The starting design is an 82-residue minibinder of three helices, and its target is a Crp/Fnr family transcriptional regulator from bacteria, a member of a family of DNA-binding proteins that switch genes on or off. The sequence shown may be one domain of it. Every structure and every outcome described here is computed, not measured.

Target sequence: MINPLFLRSVLLFEDLADNDLLSVSNAISEKKYLKNNLIIFEEDEGHTLFIIRRGRVKISRINPVGEEVILAILGPTDFFGEVAVIDLGPRSATVTSLDEVELLCIRRKEFLEMMHTHPSIAISLLKLMASRLRKTDMQIVSLSTLDARGRVINTIRSLARDLGRSEGDSRVIHELPLQRDLANMAGTSRETMSRILARLEEEGWLRKASGDLVISDYKAFEKEFGS

Starting design: QSSILDYLEKFIDYAAENGDIEDILDLLAVLSKEADRIDGEAREALEAILEDFRKKTGGKPTKEDAEEFIEKLKKWIEEAKQ

Folding the sequences together gives this model.
Amino acid sequence: MINPLFLRSVLLFEDLADNDLLSVSNAISEKKYLKNNLIIFEEDEGHTLFIIRRGRVKISRINPVGEEVILAILGPTDFFGEVAVIDLGPRSATVTSLDEVELLCIRRKEFLEMMHTHPSIAISLLKLMASRLRKTDMQIVSLSTLDARGRVINTIRSLARDLGRSEGDSRVIHELPLQRDLANMAGTSRETMSRILARLEEEGWLRKASGDLVISDYKAFEKEFGS
Amino acid sequence: QSSILDYLEKFIDYAAENGDIEDILDLLAVLSKEADRIDGEAREALEAILEDFRKKTGGKPTKEDAEEFIEKLKKWIEEAKQ
């Protein structure tokens, strides 16, 4: 049985009383995946909401010309699979593990009952969906207005904010996703991503270290490239 | 941020009393996510503890690693709440 204290870190459940949180933990099952495994295939039927306990996943679609577009990378305490659970439609995206992952699973029927019994879950879901919509809007703006360098920088900024850790003046993205995946997030080619990363490193903004990406002076980086 | 520190203290105490390795890894994940809500020197101290633990264990802590981690977190949380 999952520790209710872990579940409190999941924003869907942050407002639940302790007894209600325990009841949620009883409705959860667990599932494990190895690195690079398919968890959800786009257009499949789906009746399970997933919460990440360990590891990271990528959320993606294939565009009309056959190219992968990465919509998000998610880590512990994040959830996914909610769209098909809410609207009764097919899975809206493909989900693949980037690491070994451990998932907490809630079946659609139990999740809908939770929302009826505990309206705070539904309100939290709405807030989280609104936040994701704003991130998607920023991605649309990025694709329509920025050149490849600007889009790569914004991808790095998003990863640093969401998955990074501060180390002194630096911000470190541990176990950086493959350059192909970074390119797909930024809407550019792997070759262009590689060149832009090399140039940013040459300019002193960042460096690679054993699979990690280090932003050397995070305050300066955000001042230069933030809005 | 006293309410986030109260919650984290509860989790640290739970892991100290009866936590297995899975509870320690849950605690690491939660502390990593919540560090951004903590200010100043308390945040810097926490991030140092987390980074040392990750580097030492590579995600596969021993029981001794877990006990050392908890001891450092208990000291950290007491100082952060002052």

The first binder helix lies against a target helix. There, Tyr7 hydrogen-bonds through its side chain to the backbone of target Leu5 and packs on Leu5 and Arg8, Phe11 covers Leu5 and Phe6, and Tyr14 covers Asn3 and Leu5. The second helix faces a basic patch: binder Glu22 and Asp26 form salt bridges with target Arg53 and Arg54, Asp36 pairs with target Arg171, and Lys33 pairs with target Asp78. Leu25, Ala29 and Val30 add packing between them. The third helix rests more loosely on target strands, with Glu47 on Ser166, Glu51 beside the like-charged Glu167, and binder Arg54 beside the like-charged Arg165. This is the first working design.

The first mutant has methionine in place of Lys33 on helix 2, and glycine in place of Glu47 and lysine in place of Arg54 on helix 3. It is predicted to be strongly deleterious, and the working design stays. The model no longer places the binder dependably, so no new contacts can be read. One likely factor is that methionine has no charge with which to keep the salt bridge to target Asp78, though the three swaps cannot be separated.

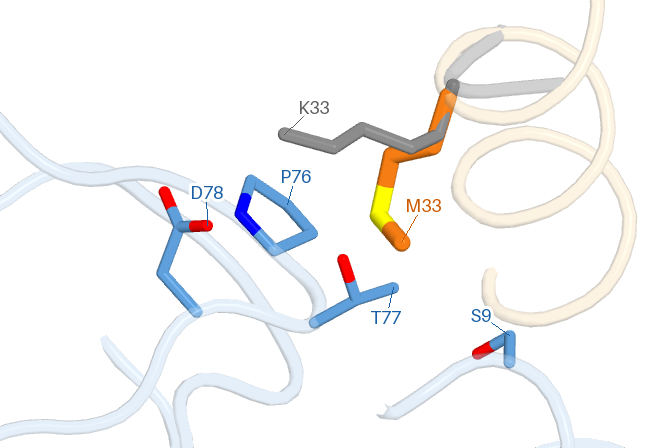
Close-up of methionine in place of Lys33, with target residues Ser9, Pro76, Thr77 and Asp78; the old side chain is gray, the new one orange and the target blue. Each close-up shows one of several predicted models, with close polar atoms joined by dashes; the text goes by what most predictions agree on, which may be fewer bonds.

The next mutant carries tryptophan in place of Glu22 and asparagine in place of Leu25, both on helix 2, with asparagine in place of Glu51 on helix 3. The modelled interaction gets much weaker, and the swaps are dropped. Glu22 had bridged target Arg54; Trp22 only grazes target Met1. Asn25 still packs on target Arg54, and Asn51 gains a hydrogen bond to the backbone of Ser166. Elsewhere, Tyr14, Asp26 and Ala29 each lose packing. The loss of an acid beside an arginine probably contributes.

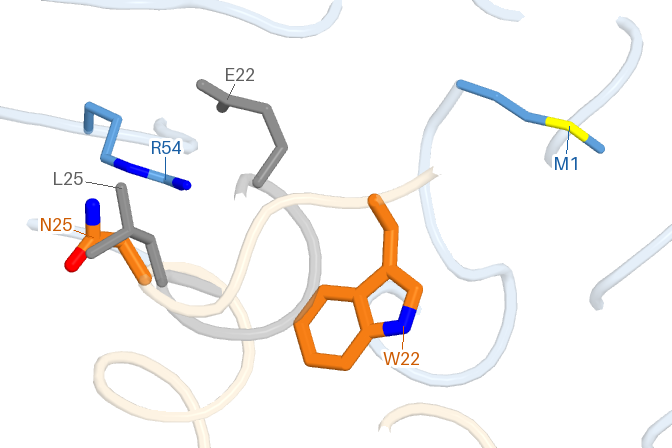
Close-up of tryptophan in place of Glu22 and asparagine in place of Leu25, with target residues Met1 and Arg54.

Three helix 2 swaps come next: alanine in place of Val30, alanine in place of Ser32 and glutamate in place of Lys33. Together they are predicted to be strongly deleterious, so none is kept. Val30 had packed on target Phe6 and Ser9, Ser32 had made only slight contact with Arg165, and Lys33 had paired with Asp78. The mutant has no reliable pose to compare. Glutamate would put a negative charge where a positive one met an aspartate, a plausible source of trouble.

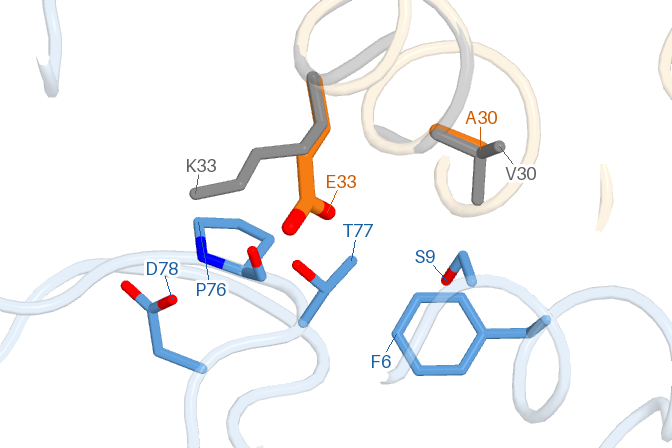
Close-up of alanine in place of Val30 and glutamate in place of Lys33, with target residues Phe6, Ser9, Pro76, Thr77 and Asp78.

In the following mutant, tyrosine stands in place of Glu22, glutamine in place of Leu25 and asparagine in place of Glu47. It is predicted to be deleterious, and the working design is unchanged. Tyr22 keeps the hydrogen bond from its backbone to target Arg54 and packs there, but the salt bridge is gone. Gln25 adds a hydrogen bond to the same arginine, and Asn47 trades packing on Ser166 for a hydrogen bond to its backbone. The new polar contacts apparently do not make up for the lost charge pair.

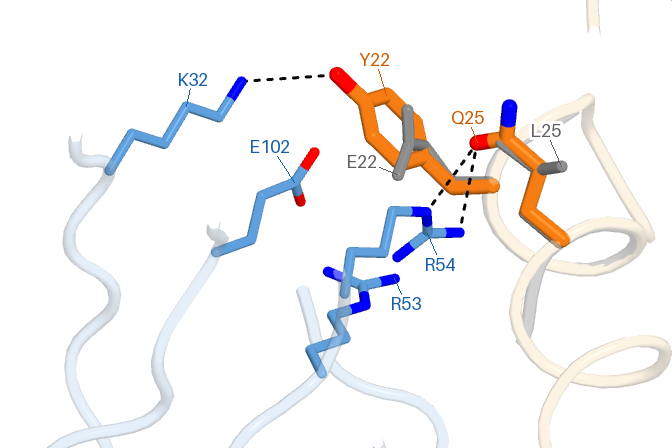
Close-up of tyrosine in place of Glu22 and glutamine in place of Leu25, with target residues Lys32, Arg53, Arg54 and Glu102.

Another mutant combines lysine in place of Tyr7 and serine in place of Lys10 on helix 1 with phenylalanine in place of Leu25 on helix 2. The modelled interaction gets much weaker, and nothing is carried forward. Tyr7 had gripped target Leu5 and Arg8; Lys7 leaves Leu5 and brings a like charge close to Arg8. Ser10 and Phe25 have only slight contact, and Phe11 loses its packing on target Phe6. A positive charge facing an arginine is a reasonable suspect.

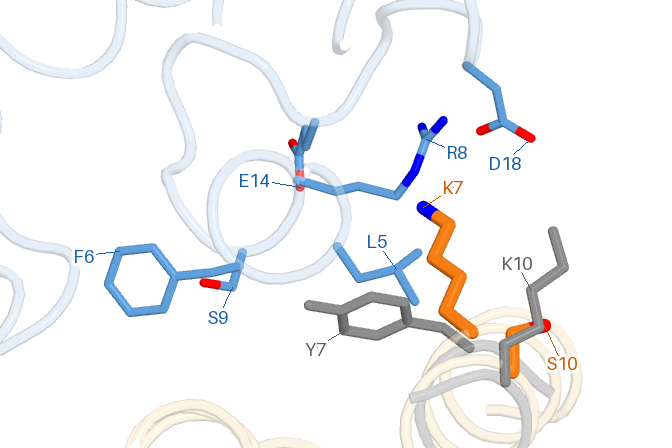
Close-up of lysine in place of Tyr7 and serine in place of Lys10, with target residues Leu5, Phe6, Arg8, Ser9, Glu14 and Asp18.

Next, arginine takes the place of Tyr7, methionine the place of Tyr14 and aspartate the place of Glu51. This set, too, is predicted to be strongly deleterious and is set aside. Arg7 still packs on target Arg8 but loses both the packing on Leu5 and the hydrogen bond to its backbone. Met14 keeps Leu5 but not Asn3, while Asp51 stays near the like-charged Glu167 without packing on it. The loss of an aromatic side chain over Leu5 may matter most, but the swaps arrive together.

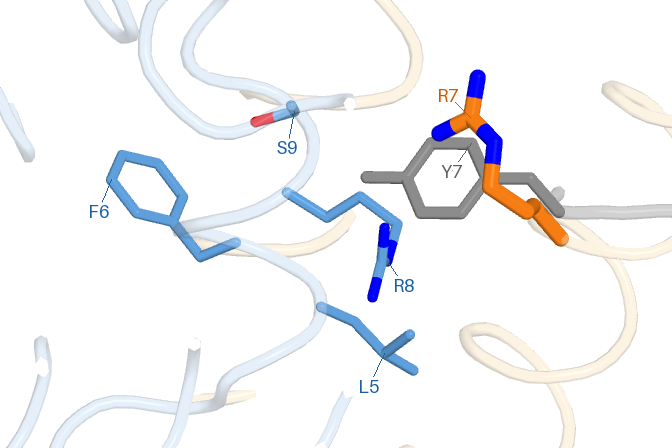
Close-up of arginine in place of Tyr7, with target residues Leu5, Phe6, Arg8 and Ser9.

The mutant after that has isoleucine in place of Phe11, histidine in place of Val30 and glutamate in place of Lys33. It is predicted to be strongly deleterious, leaving the working design as it was. Phe11 and Val30 had both packed on target Phe6, and Lys33 had bridged Asp78; the model now offers no trustworthy placement. Exchanging greasy valine for polar histidine and reversing the charge at 33 could both contribute.

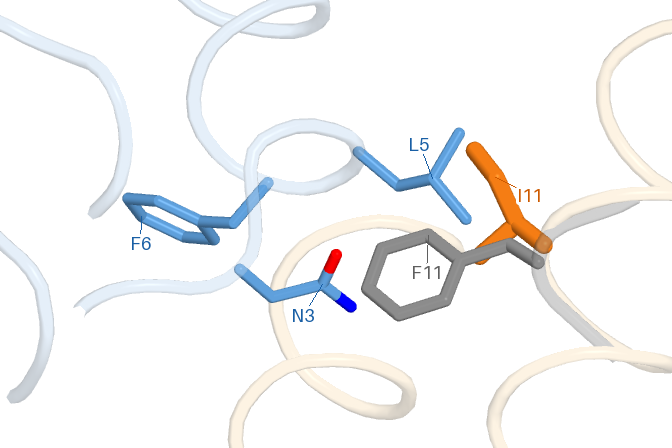
Close-up of isoleucine in place of Phe11, with target residues Asn3, Leu5 and Phe6.

Histidine in place of Tyr7, glutamine in place of Tyr14 and arginine in place of Glu51 make up another mutant. It is predicted to be deleterious and is not adopted. The contacts do not explain this well. His7 keeps the contacts of Tyr7 and adds a hydrogen bond with target Ser9, Gln14 bonds to Asn3, and Arg51 turns a like-charge approach to Glu167 into a salt bridge. Smaller or less greasy side chains on helix 1 may cost something that a contact list does not show.

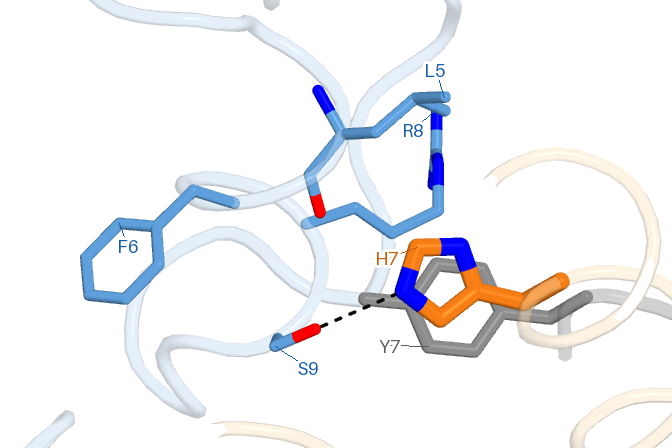
Close-up of histidine in place of Tyr7, with target residues Leu5, Phe6, Arg8 and Ser9.

The next three swaps all fall on helix 2: arginine in place of Leu25, isoleucine in place of Ala29 and glutamate in place of Ser32. They are predicted to be beneficial, and all three enter the working design. Arg25 still packs on target Arg54 despite the like charge. Ile29 reaches Arg54 as well as Pro76, and Glu32 forms a salt bridge with target Arg165, which serine had scarcely touched. The larger greasy side chain and the new charge pair are the likelier sources of the gain.

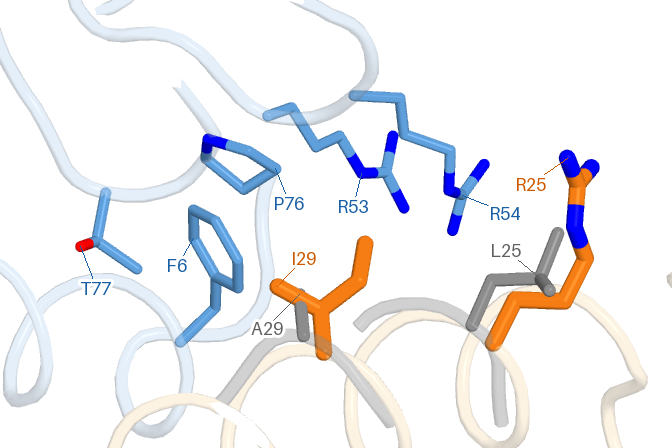
Close-up of isoleucine in place of Ala29 and arginine in place of Leu25, with target residues Phe6, Arg53, Arg54, Pro76 and Thr77.

On this new background, tyrosine replaces Phe11, lysine replaces Glu22 and aspartate replaces Glu47. The set is predicted to be neutral, and the working design stays put. Tyr11 packs on target Leu5 and Phe6 just as phenylalanine did. Lys22 gives up the bridge to Arg54, Asp26 loses its own bridge to that residue, and Asp47 has little hold on Ser166; Lys10, meanwhile, gains packing on Leu5. Why these losses cost so little is not clear from the contacts.

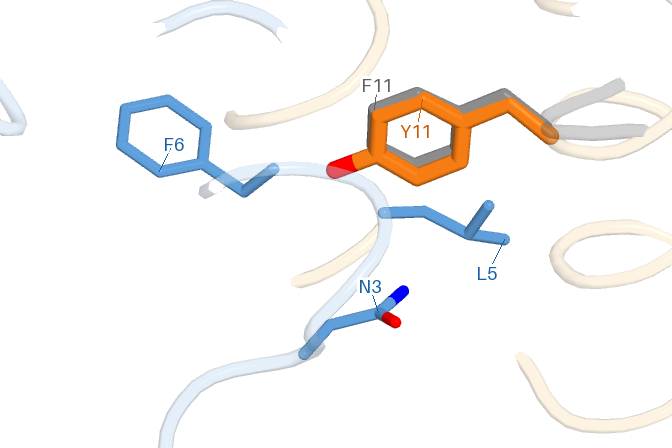
Close-up of tyrosine in place of Phe11, with target residues Asn3, Leu5 and Phe6.

Another mutant puts glutamate in place of Lys10 and serine in place of Asn18 on helix 1, and phenylalanine in place of Leu28 on helix 2. It is predicted to be beneficial and becomes the working design. Lys10 had paired with target Asp18; Glu10 instead bridges target Arg8 and packs on Leu5, though it now sits near the like-charged Asp18. Positions 18 and 28 have no steady target contact before or after, so any effect they have probably runs through the binder itself. The new bridge is one plausible reason for the gain.

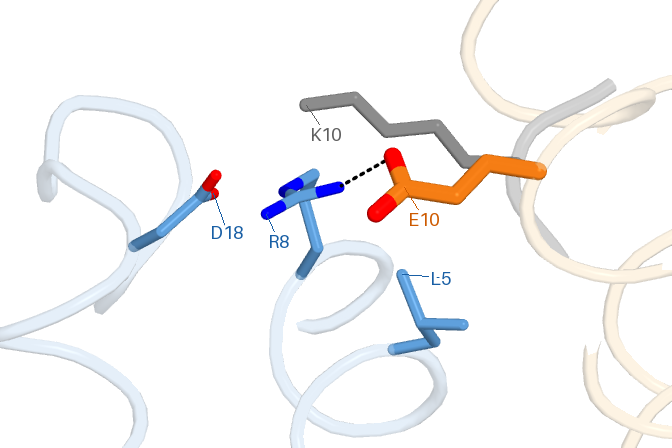
Close-up of glutamate in place of Lys10, with target residues Leu5, Arg8 and Asp18.

Serine in place of Asp26 and leucine in place of Glu47 follow. The pair is predicted to be strongly deleterious, and neither swap is retained. Asp26 had bridged target Arg53 and Arg54 while packing on Phe6, and Glu47 had packed on Ser166. No dependable pose remains. Uncharged serine cannot pair with the two arginines, which probably hurts, though leucine at 47 may share the blame.

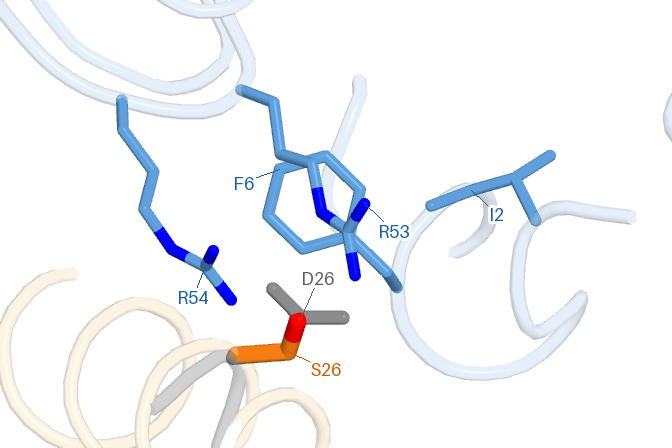
Close-up of serine in place of Asp26, with target residues Ile2, Phe6, Arg53 and Arg54.

Then come methionine in place of Phe11, alanine in place of Tyr14 and asparagine in place of Glu47. The modelled interaction gets weaker, and the working design holds. Met11 still packs on target Leu5 and Phe6, and Asn47 hydrogen-bonds to the backbone of Ser166. Ala14, however, has only slight contact with Leu5 and none with Asn3. Its small size leaves that surface poorly covered, a likely part of the loss.

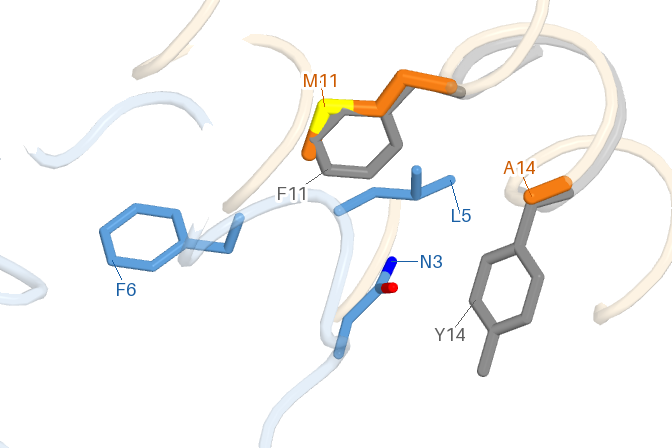
Close-up of methionine in place of Phe11 and alanine in place of Tyr14, with target residues Asn3, Leu5 and Phe6.

The following mutant has tyrosine in place of Asp26, glutamate in place of Lys33 and glycine in place of Arg43. It is predicted to be strongly deleterious and is discarded. In the working design, Asp26 bridges Arg53 and Arg54, Lys33 now hydrogen-bonds to target Thr77, and Arg43 hydrogen-bonds to Ser166. The mutant's pose is too uncertain to read. Tyrosine, like serine before it, lacks the charge to pair with the arginines, but three swaps share this result.

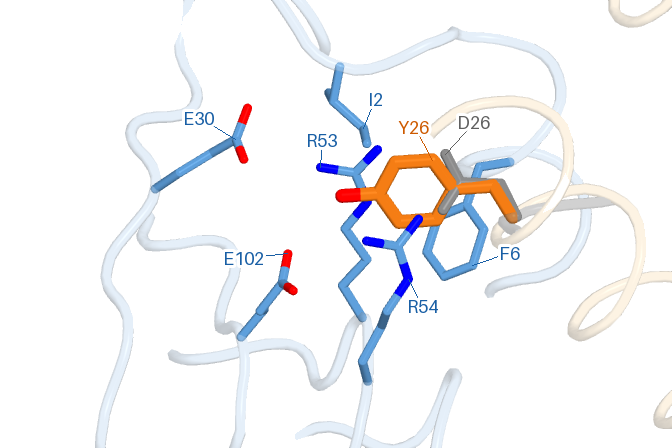
Close-up of tyrosine in place of Asp26, with target residues Ile2, Phe6, Glu30, Arg53, Arg54 and Glu102.

Glutamate in place of Asp36 on helix 2 is joined by alanine in place of Glu51 on helix 3. The pair is predicted to be beneficial, and both swaps are carried forward. Glu36 keeps the salt bridge with target Arg171. Ala51 still packs on Glu167 but no longer sets a negative charge beside it, which may account for some of the gain. Arg43 loses its hydrogen bond to Ser166, evidently at no great cost.

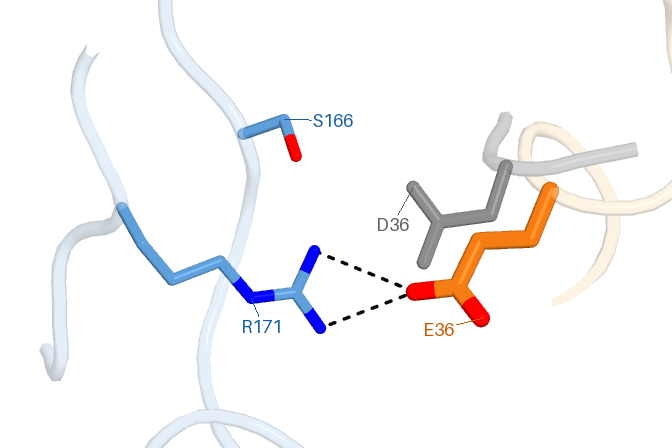
Close-up of glutamate in place of Asp36, with target residues Ser166 and Arg171.

This last mutant is the best design overall, and it is predicted to be far better than the starting one. It carries eight swaps, at positions 10, 18, 25, 28, 29, 32, 36 and 51, and the model places its interface with confidence.

Final design: QSSILDYLEEFIDYAAESGDIEDIRDLFIVLEKEAERIDGEAREALEAILADFRKKTGGKPTKEDAEEFIEKLKKWIEEAKQ

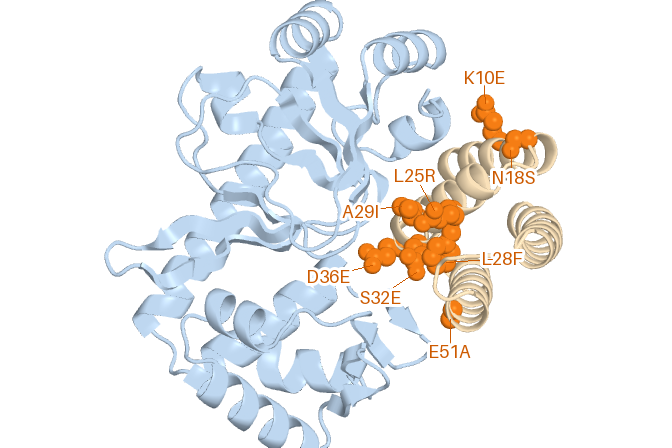
The whole final complex, with the target in pale blue, the binder in pale orange and the side chains that differ from the start as orange spheres.

What this target wants from a binder, as far as the predictions show, is a greasy, largely aromatic first helix and an acidic second one. On helix 1, they favor tyrosine at 7 and 14 over Leu5 and its neighbors: every replacement tried there belongs to a weaker mutant, though never alone. Position 11 favors an aromatic, with tyrosine apparently as acceptable as phenylalanine. Glutamate at 10 suits target Arg8.

On helix 2, the predictions favor acids facing the target's arginines: Asp26 for Arg53 and Arg54, Glu32 for Arg165 and Glu36 for Arg171. Glu22 fits the same pattern, but less firmly, since lysine there appears in a neutral mutant. Isoleucine at 29 and valine at 30 supply greasy packing, and arginine at 25 is accepted despite its like-charged neighbor. Lys33 is best left alone, as methionine and glutamate there occur only in strongly deleterious sets.

Helix 3 gives weaker guidance. Alanine at 51 is favored over an acid beside Glu167, while the evidence at 47 is too entangled to rank its options. The main things to avoid are uncharged side chains at 26, a positive charge at 7 facing Arg8, and a small side chain at 14. Because every mutant combines swaps, each of these lessons is a lead to test one change at a time.